Engineer: The target is a DUF4402 domain-containing protein from Sphingomonadales: MVPEIRSAAGVAFATLGLLATPTLAHEEQTVHLSAHVPVYCSVQFMPSVGSPENGLVTLGQSFELCNAPRGYRIILQHPAGLADAALISDATRIPLSASGETVLVDSDHASLHVRQLALDLGANPTQIGNLGLRIEVNY

The starting design is a 72-residue minibinder: EKFRVELEISADSPATLELLREMIRKALPDVDIEQEIKDGRLYVTIKVDSEEELIEVLRKLRNILMMFVQNQ

In silico complex, binder last:
């Protein structure tokens, strides 16, 4: 009895060896990244005072990002003495302070928010100047 | 060709890691992503099936991280 290797391999190994194509291995490539993120707080607000509709003046959007661990405050700066006026933040009504600085946000944690802002002017004039947002980190 | 992105993030506070996990999830909603916060670090693993998707993922991750640096 001839060895199985000689009878099958003699012709078939040589032929199969020459006809066998290498199968390309699929590779997974890995990207390793690392980063450190410091405490950072910002608010952006570009007010656009529109025409009043039912006593409500649309101001546009604010964007805030603050990762302070004890939170932050966002203060609306506005003219002083606006009686019966209020800031509308999404669905929340916040009466304006007489001082000209009204707390919009008092957060005890880090967050990111986009807010839709409007003013309810009541009987006040529609010319409202000097609107701005300021962010204060809680230490 | 398949790509795997392994990202490790440390931060000055644990609340930052939770915020970043949410921001990454929202920026990459249809991507194969797993995230774990462990031992004060956020570990992110992302798998994509092409170089084009890899570049787009890396660009979005950069944009998120740059939000915390650009005004420092």
């Amino acid at each position: 009895m001839v060895p199985e290797i000689r009878s099958a391999a003699g012709v078939a190994f040589a032929t199969l060896g020459l006809l066998a194509t290498p199968t390309l291995a699929h590779e997974e490539q890995t990207v390793h990244l690392s980063a450190h993120v410091p405490v950072y707080c910002s608010v952006q607000f570009m007010p656009s005072v529109g025409s009043p509709e039912n006593g409500l003046v649309t101001l546009g959007q604010s964007f805030e990002l603050c990762n302070a661990p004890r939170g932050y405050r966002i203060i609306l700066q506005h003219p002083a003495g606006l009686a019966d006026a209020a800031l509308i933040s999404d669905a929340t009504r916040i009466p304006l302070s007489a001082s000209g600085e009204t707390v919009l946000v008092d957060s005890d944690h880090a967050s990111l928010h986009v807010r839709q802002l409007a003013l309810d002017l009541g009987a006040n004039p529609t010319q409202i100047g000097n609107l701005g947002l300021r962010i204060e980190v809680n230490y | 060709e398949k790509f795997r992105v392994e990202l490790e993030i440390s931060a000055d506070s644990p609340a930052t890691l939770e915020l970043l996990r949410e921001m990454i999830r929202k920026a990459l909603p249809d991507v194969d992503i797993e995230q774990e916060i462990k031992d004060g670090r956020l570990y992110v693993t992302i798998k994509v099936d092409s170089e084009e998707e890899l570049i787009e993922v890396l660009r979005k991750l950069r944009n998120i991280l740059m939000m915390f640096v650009q005004n420092q």

How does it sit?

Analyst: All structures and changes in binding here are computed, not measured. The binder's first strand pairs backbone to backbone with target residues Gln29 through Val37. Its first helix reaches target Asn67, Ser111 and Leu112, while its second covers a largely hydrophobic surface including Val37, Tyr40, Phe63 and Leu65.

Engineer: What happens to affinity when we change binder Arg4 to Asp?

Analyst: Predicted affinity falls. Arg4, on the pairing strand, lies against target Thr30 and forms a salt bridge with Glu28. The mutant has no reliable pose, but aspartate may repel that glutamate.

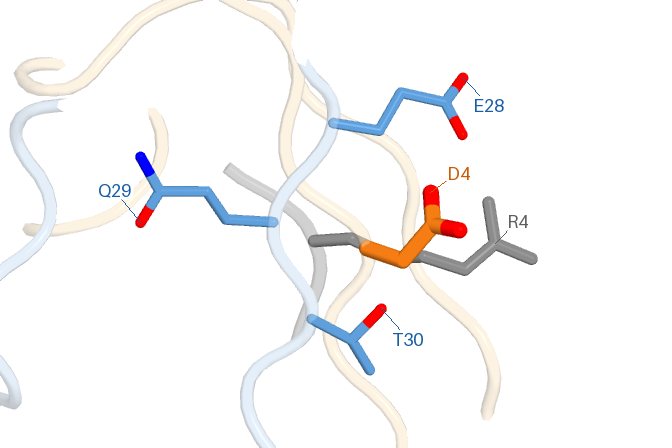
Arg4 to Asp, with the old side chain gray, the new one orange, and target Glu28, Gln29 and Thr30 blue. These views use one predicted model apiece and draw its polar contacts as dashes; only those that persist from model to model count as bonds in the text.

Engineer: Is the effect of Glu1 to Gly positive, negative or null?

Analyst: Null, as modelled. The binder's terminal residue loses its hydrogen bond and packing with target Gln29, so these seem dispensable.

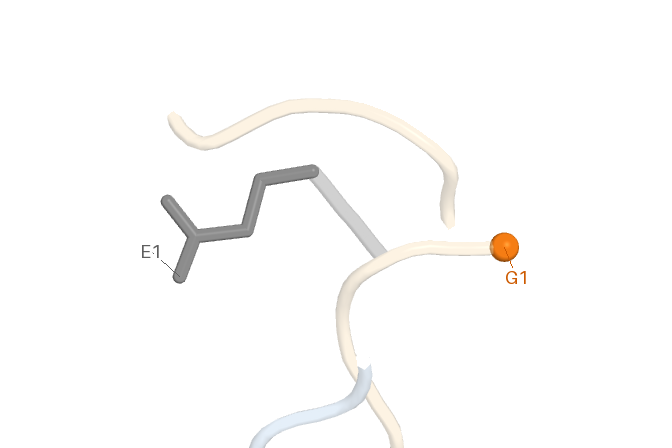
Glu1 to Gly, with no target residue near enough to draw.

Engineer: True or false: Leu54 to Met with Phe68 to Met weakens binding.

Analyst: True, predicted binding is far weaker. In the second helix, Leu54 meets target Val31, and Phe68 nestles among target Val37, Tyr40, Leu65 and Asn67. Losing the ring could be costly, but the pose is uncertain and neither edit is isolated.

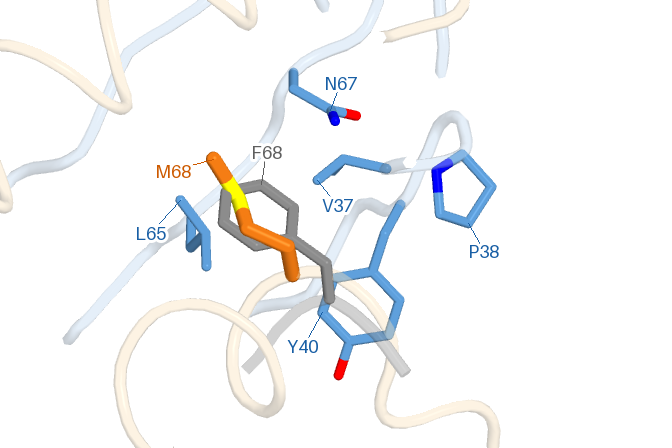
Phe68 to Met, overlaid on the earlier pose, with target Val37, Tyr40, Leu65 and Asn67.

Engineer: What does Glu1 to Met do to affinity?

Analyst: Predicted affinity holds steady. Methionine touches target Gln29 without the hydrogen bond. Binder Arg4 also loses its salt bridge and Met67 leaves target Phe63, suggesting neither contact is essential.

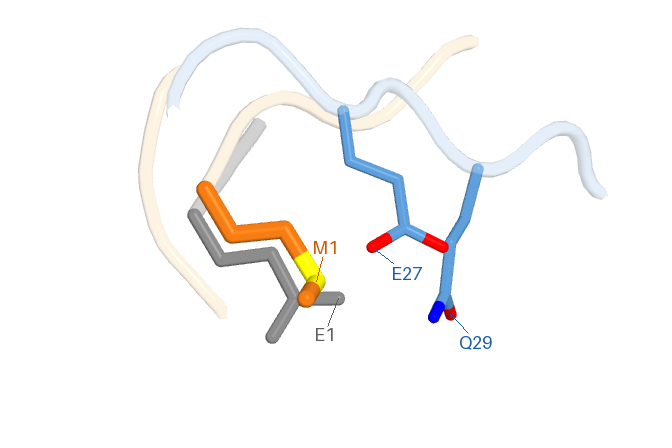
Glu1 to Met, beside target Glu27 and Gln29.

Engineer: Is Leu19 to Tyr positive, negative or null?

Analyst: Negative, by prediction. Leu19, in the first helix, rests on target Ser111. A bulky phenol may crowd that spot, though the mutant cannot be placed with confidence.

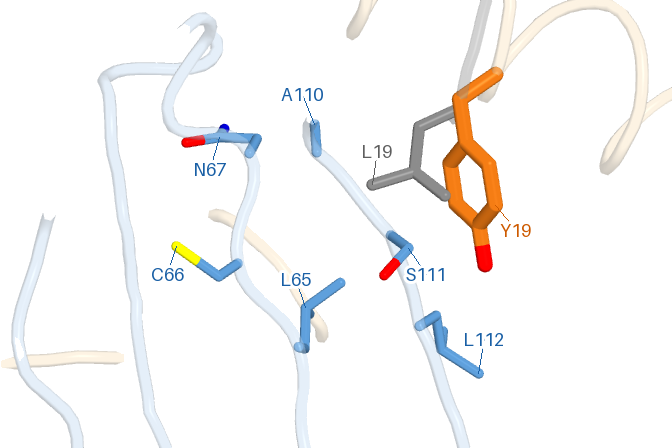
Leu19 to Tyr, near target Ala110, Ser111 and Leu112.

Engineer: True or false: the mutant with Ala11 to Gly and Leu20 to Val binds less tightly.

Analyst: False; computed binding is roughly equal. Strand position 11 only grazes target His36 and Val37 either way. In the first helix, the shorter valine gives up leucine's contact with target Val37.

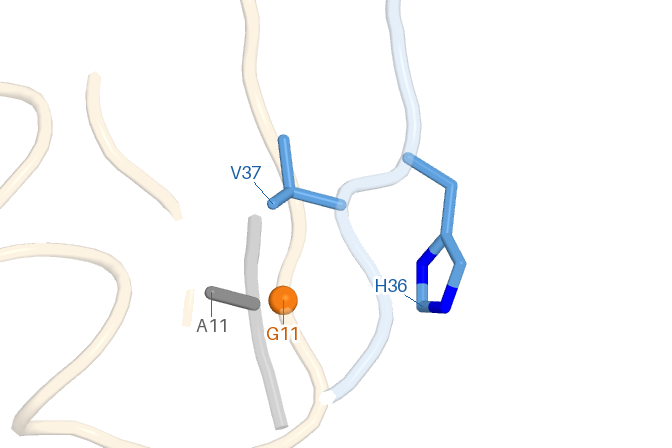
Ala11 to Gly, beside target His36 and Val37.

Engineer: What happens with Leu58 to Lys?

Analyst: Expected affinity holds steady. This second-helix leucine merely brushes target Leu33, and lysine makes no lasting contact, so little seems at stake. The starting sequence remains the working design.

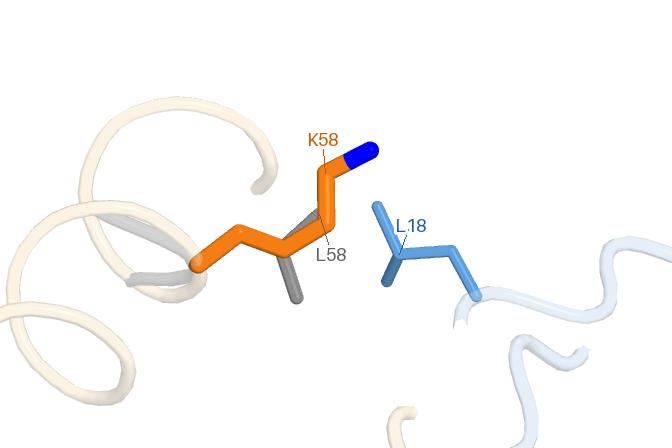
Leu58 to Lys, with target Leu18.

Engineer: Is the effect of Thr16 to Ser positive, negative or null?

Analyst: Positive in the predictions, so Ser16 joins the working design. This first-helix residue sheds a methyl group and its contact with target Val37, but still touches and hydrogen-bonds to Asn67. Binder Met67 also leaves target Phe63. The contacts alone don't explain the gain.

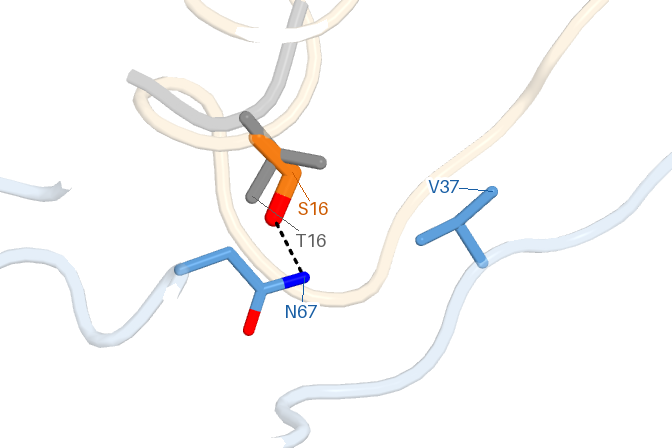
Thr16 to Ser, beside target Val37 and Asn67.

Engineer: True or false: Ser16 to Val binds less tightly than the working design.

Analyst: True, far less tightly, as modelled. Valine has no hydroxyl to offer target Asn67. Its pose is unresolved, but since the similarly shaped threonine fares better, the hydroxyl probably matters.

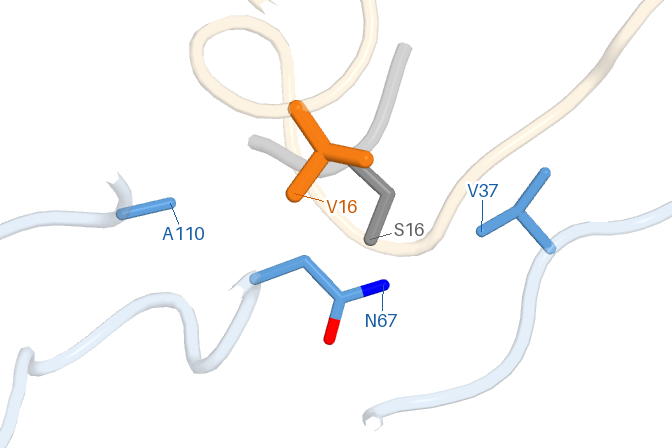
Ser16 to Val, near target Val37, Asn67 and Ala110.

Engineer: How does affinity respond to Leu19 to Thr?

Analyst: It is predicted to fall sharply, with no dependable pose. Threonine may be too short and polar to replace leucine against target Ser111. Taken with tyrosine, this suggests a preference for a medium-sized hydrophobic side chain.

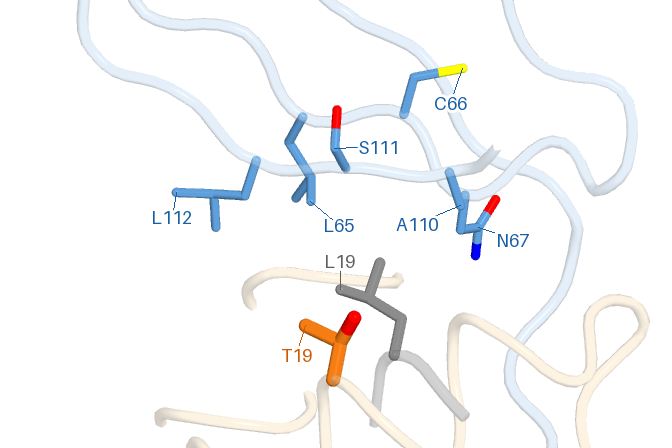
Leu19 to Thr, near target Ala110, Ser111 and Leu112.

Engineer: Is Arg4 to Phe positive, negative or null?

Analyst: Negative, as computed. Phenylalanine keeps the strand pairing and packing against target Glu28 and Thr30, and binder Met67 regains target Phe63, but the salt bridge goes. Since that bridge can lapse harmlessly, positive charge nearby may matter more than a fixed pairing.

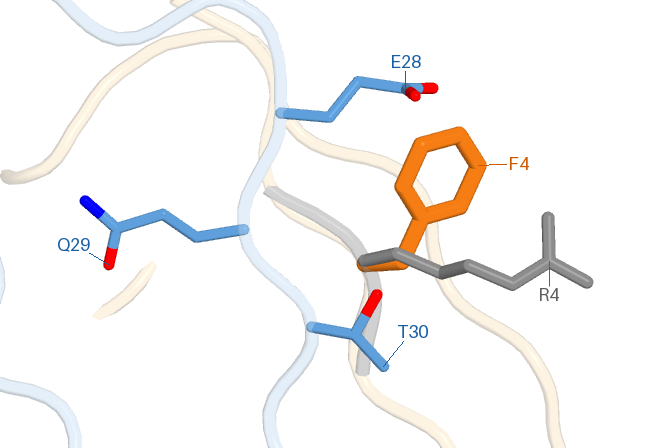
Arg4 to Phe, beside target Glu28, Gln29 and Thr30.

Engineer: True or false: Glu8 to Ile weakens binding.

Analyst: False; predicted binding is about equal. This strand position bonds to target Leu33 and Ala35 through its backbone, which isoleucine does too.

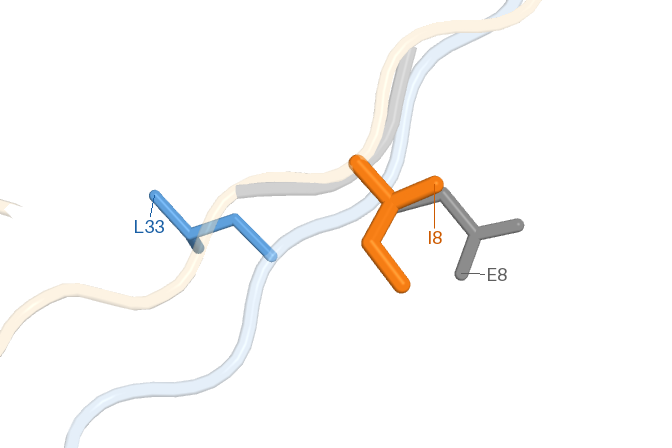
Glu8 to Ile, beside target Leu33.

Engineer: What happens when Lys2 to Glu and Leu20 to Tyr come together?

Analyst: Modelled affinity drops steeply. Lys2 pairs with the backbone of target Gln29, and Leu20 touches target Val37. Repulsion from target Glu27 and Glu28, or crowding by tyrosine, could be responsible, but the edits are confounded and the pose is doubtful.

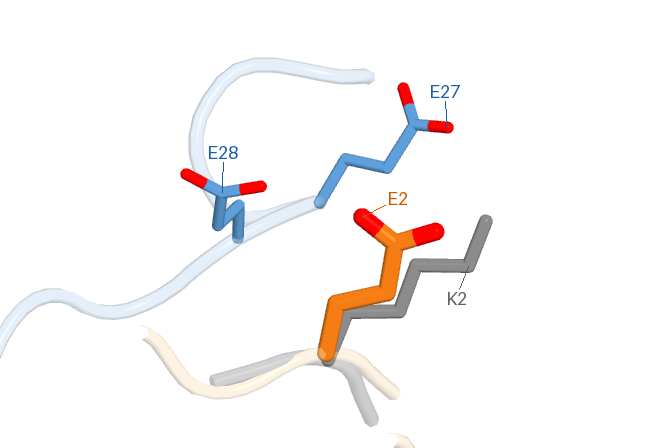
Lys2 to Glu, overlaid on the earlier pose, with target Glu27 and Glu28.

Engineer: Is Ala15 to Gly with Gln72 to Trp positive, negative or null?

Analyst: Positive, by prediction, and both enter the working design. Loop position 15 goes from skimming target Pro69 and Ala110 to skimming only Ala110. At the binder's end, where glutamine has no stable contact, tryptophan lies against target Gln44, Phe63 and Leu65. Added burial is plausible, though neither edit can take sole credit.

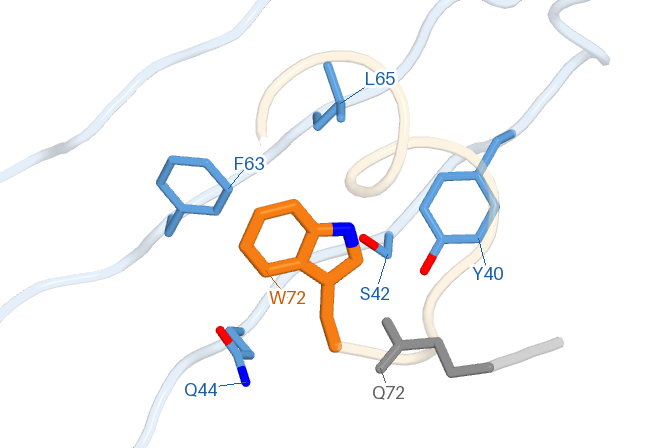
Gln72 to Trp, near target Ser42, Gln44, Phe63 and Leu65.

Engineer: True or false: Leu54 to Gln loosens binding.

Analyst: False; computed binding is much the same. Glutamine trades packing on target Val31 for a hydrogen bond to Gln29's backbone. Binder Leu58 settles onto target Val31 and Leu33, perhaps compensating, while Arg4 stops packing against target Glu28.

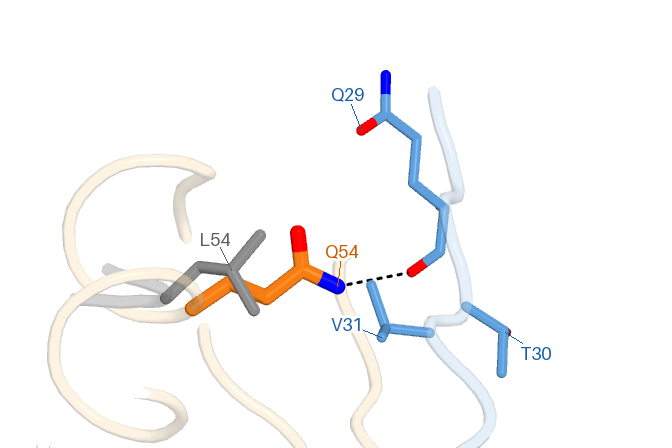
Leu54 to Gln, beside target Gln29, Thr30 and Val31.

Engineer: What does Glu8 to Ile do in this working design?

Analyst: Predicted affinity again holds steady. The backbone bonds to target Leu33 and Ala35 persist with either side chain, and the working design keeps Glu8.

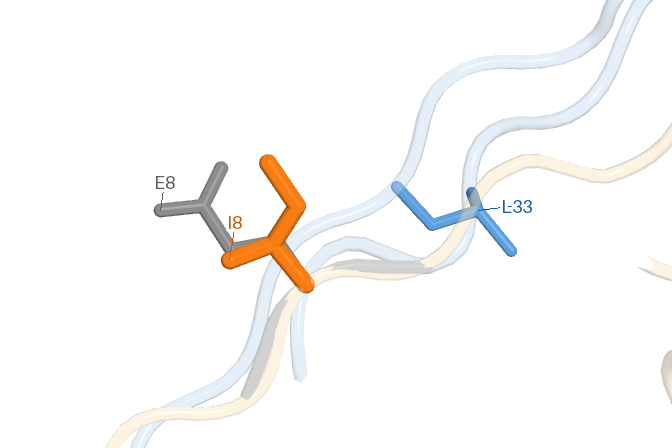
Glu8 to Ile, with target Leu33.

Engineer: Is Ser16 to Lys with Phe68 to Met positive, negative or null?

Analyst: Strongly negative, as modelled. The binder loses both the hydroxyl facing target Asn67 and the ring beside target Val37 and Tyr40. Either loss could matter, and no trustworthy pose emerges.

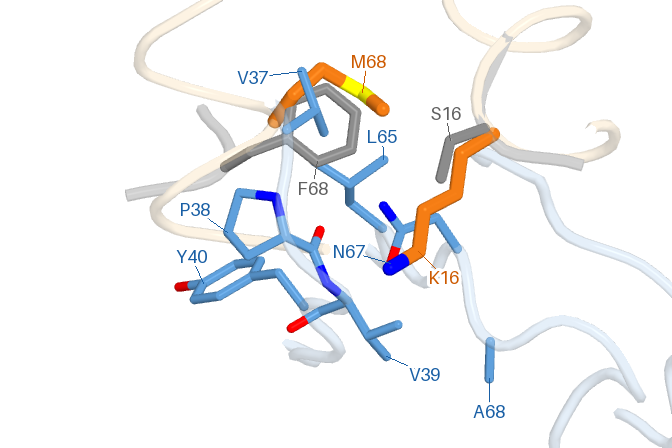
Ser16 to Lys and Phe68 to Met, overlaid on the earlier pose, with target Val37, Tyr40, Leu65 and Asn67.

Engineer: True or false: Val69 to Tyr binds less tightly than the working design.

Analyst: False; it is predicted to bind far more tightly, and the edit is kept. Valine, in the second helix, has no consistent target contact. Tyrosine hydrogen-bonds to the backbone of target His36 and rests against Pro38, probably thanks to its long reach and a flat ring that suits proline. Binder Ser16 loses its packing against target Asn67 but keeps the hydrogen bond.

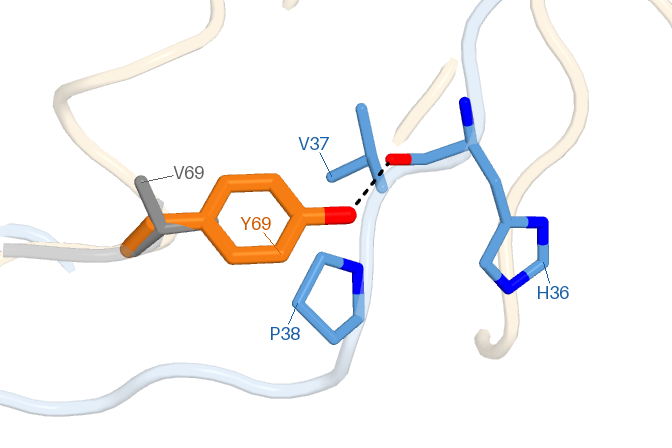
Val69 to Tyr, beside target His36, Val37 and Pro38.

Engineer: Which design is best overall?

Analyst: The one carrying Ala15 to Gly, Thr16 to Ser, Val69 to Tyr and Gln72 to Trp: EKFRVELEISADSPGSLELLREMIRKALPDVDIEQEIKDGRLYVTIKVDSEEELIEVLRKLRNILMMFYQNW

Its predicted binding is far better than the starting design's. The interface is confidently modelled, with Trp72 now against target Ser42, Val43 and Gln44.

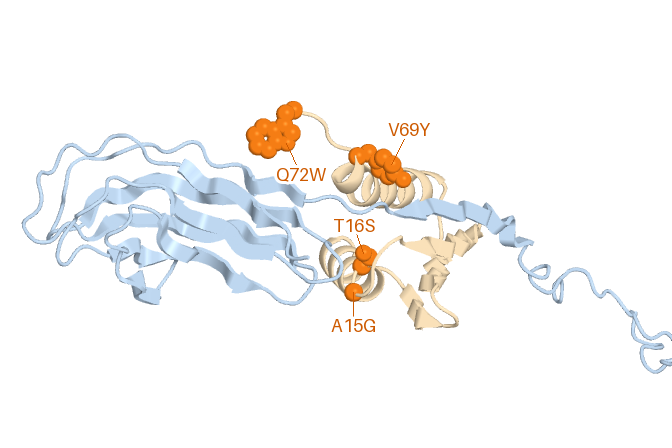
The final complex, with the target pale blue, the binder pale orange and the changed side chains as orange spheres.

Engineer: What does this target want from a binder?

Analyst: The predictions favor a strand paired along target Gln29 through Val37, with binder Arg4 near target Glu28. In the first helix, they favor a small hydroxyl side chain at 16 for target Asn67, and leucine at 19 against target Ser111. The clearest single gain is tyrosine at 69, reaching target His36 and Pro38. Aromatic rings at binder 68 and 72 also look useful, though that evidence comes from paired edits.

Binder positions 1, 8, 54 and 58 tolerate the single edits tried. The predictions disfavor aspartate or phenylalanine at 4, valine at 16, and tyrosine or threonine at 19, along with both pairs that remove Phe68 and the combination of Glu2 with Tyr20.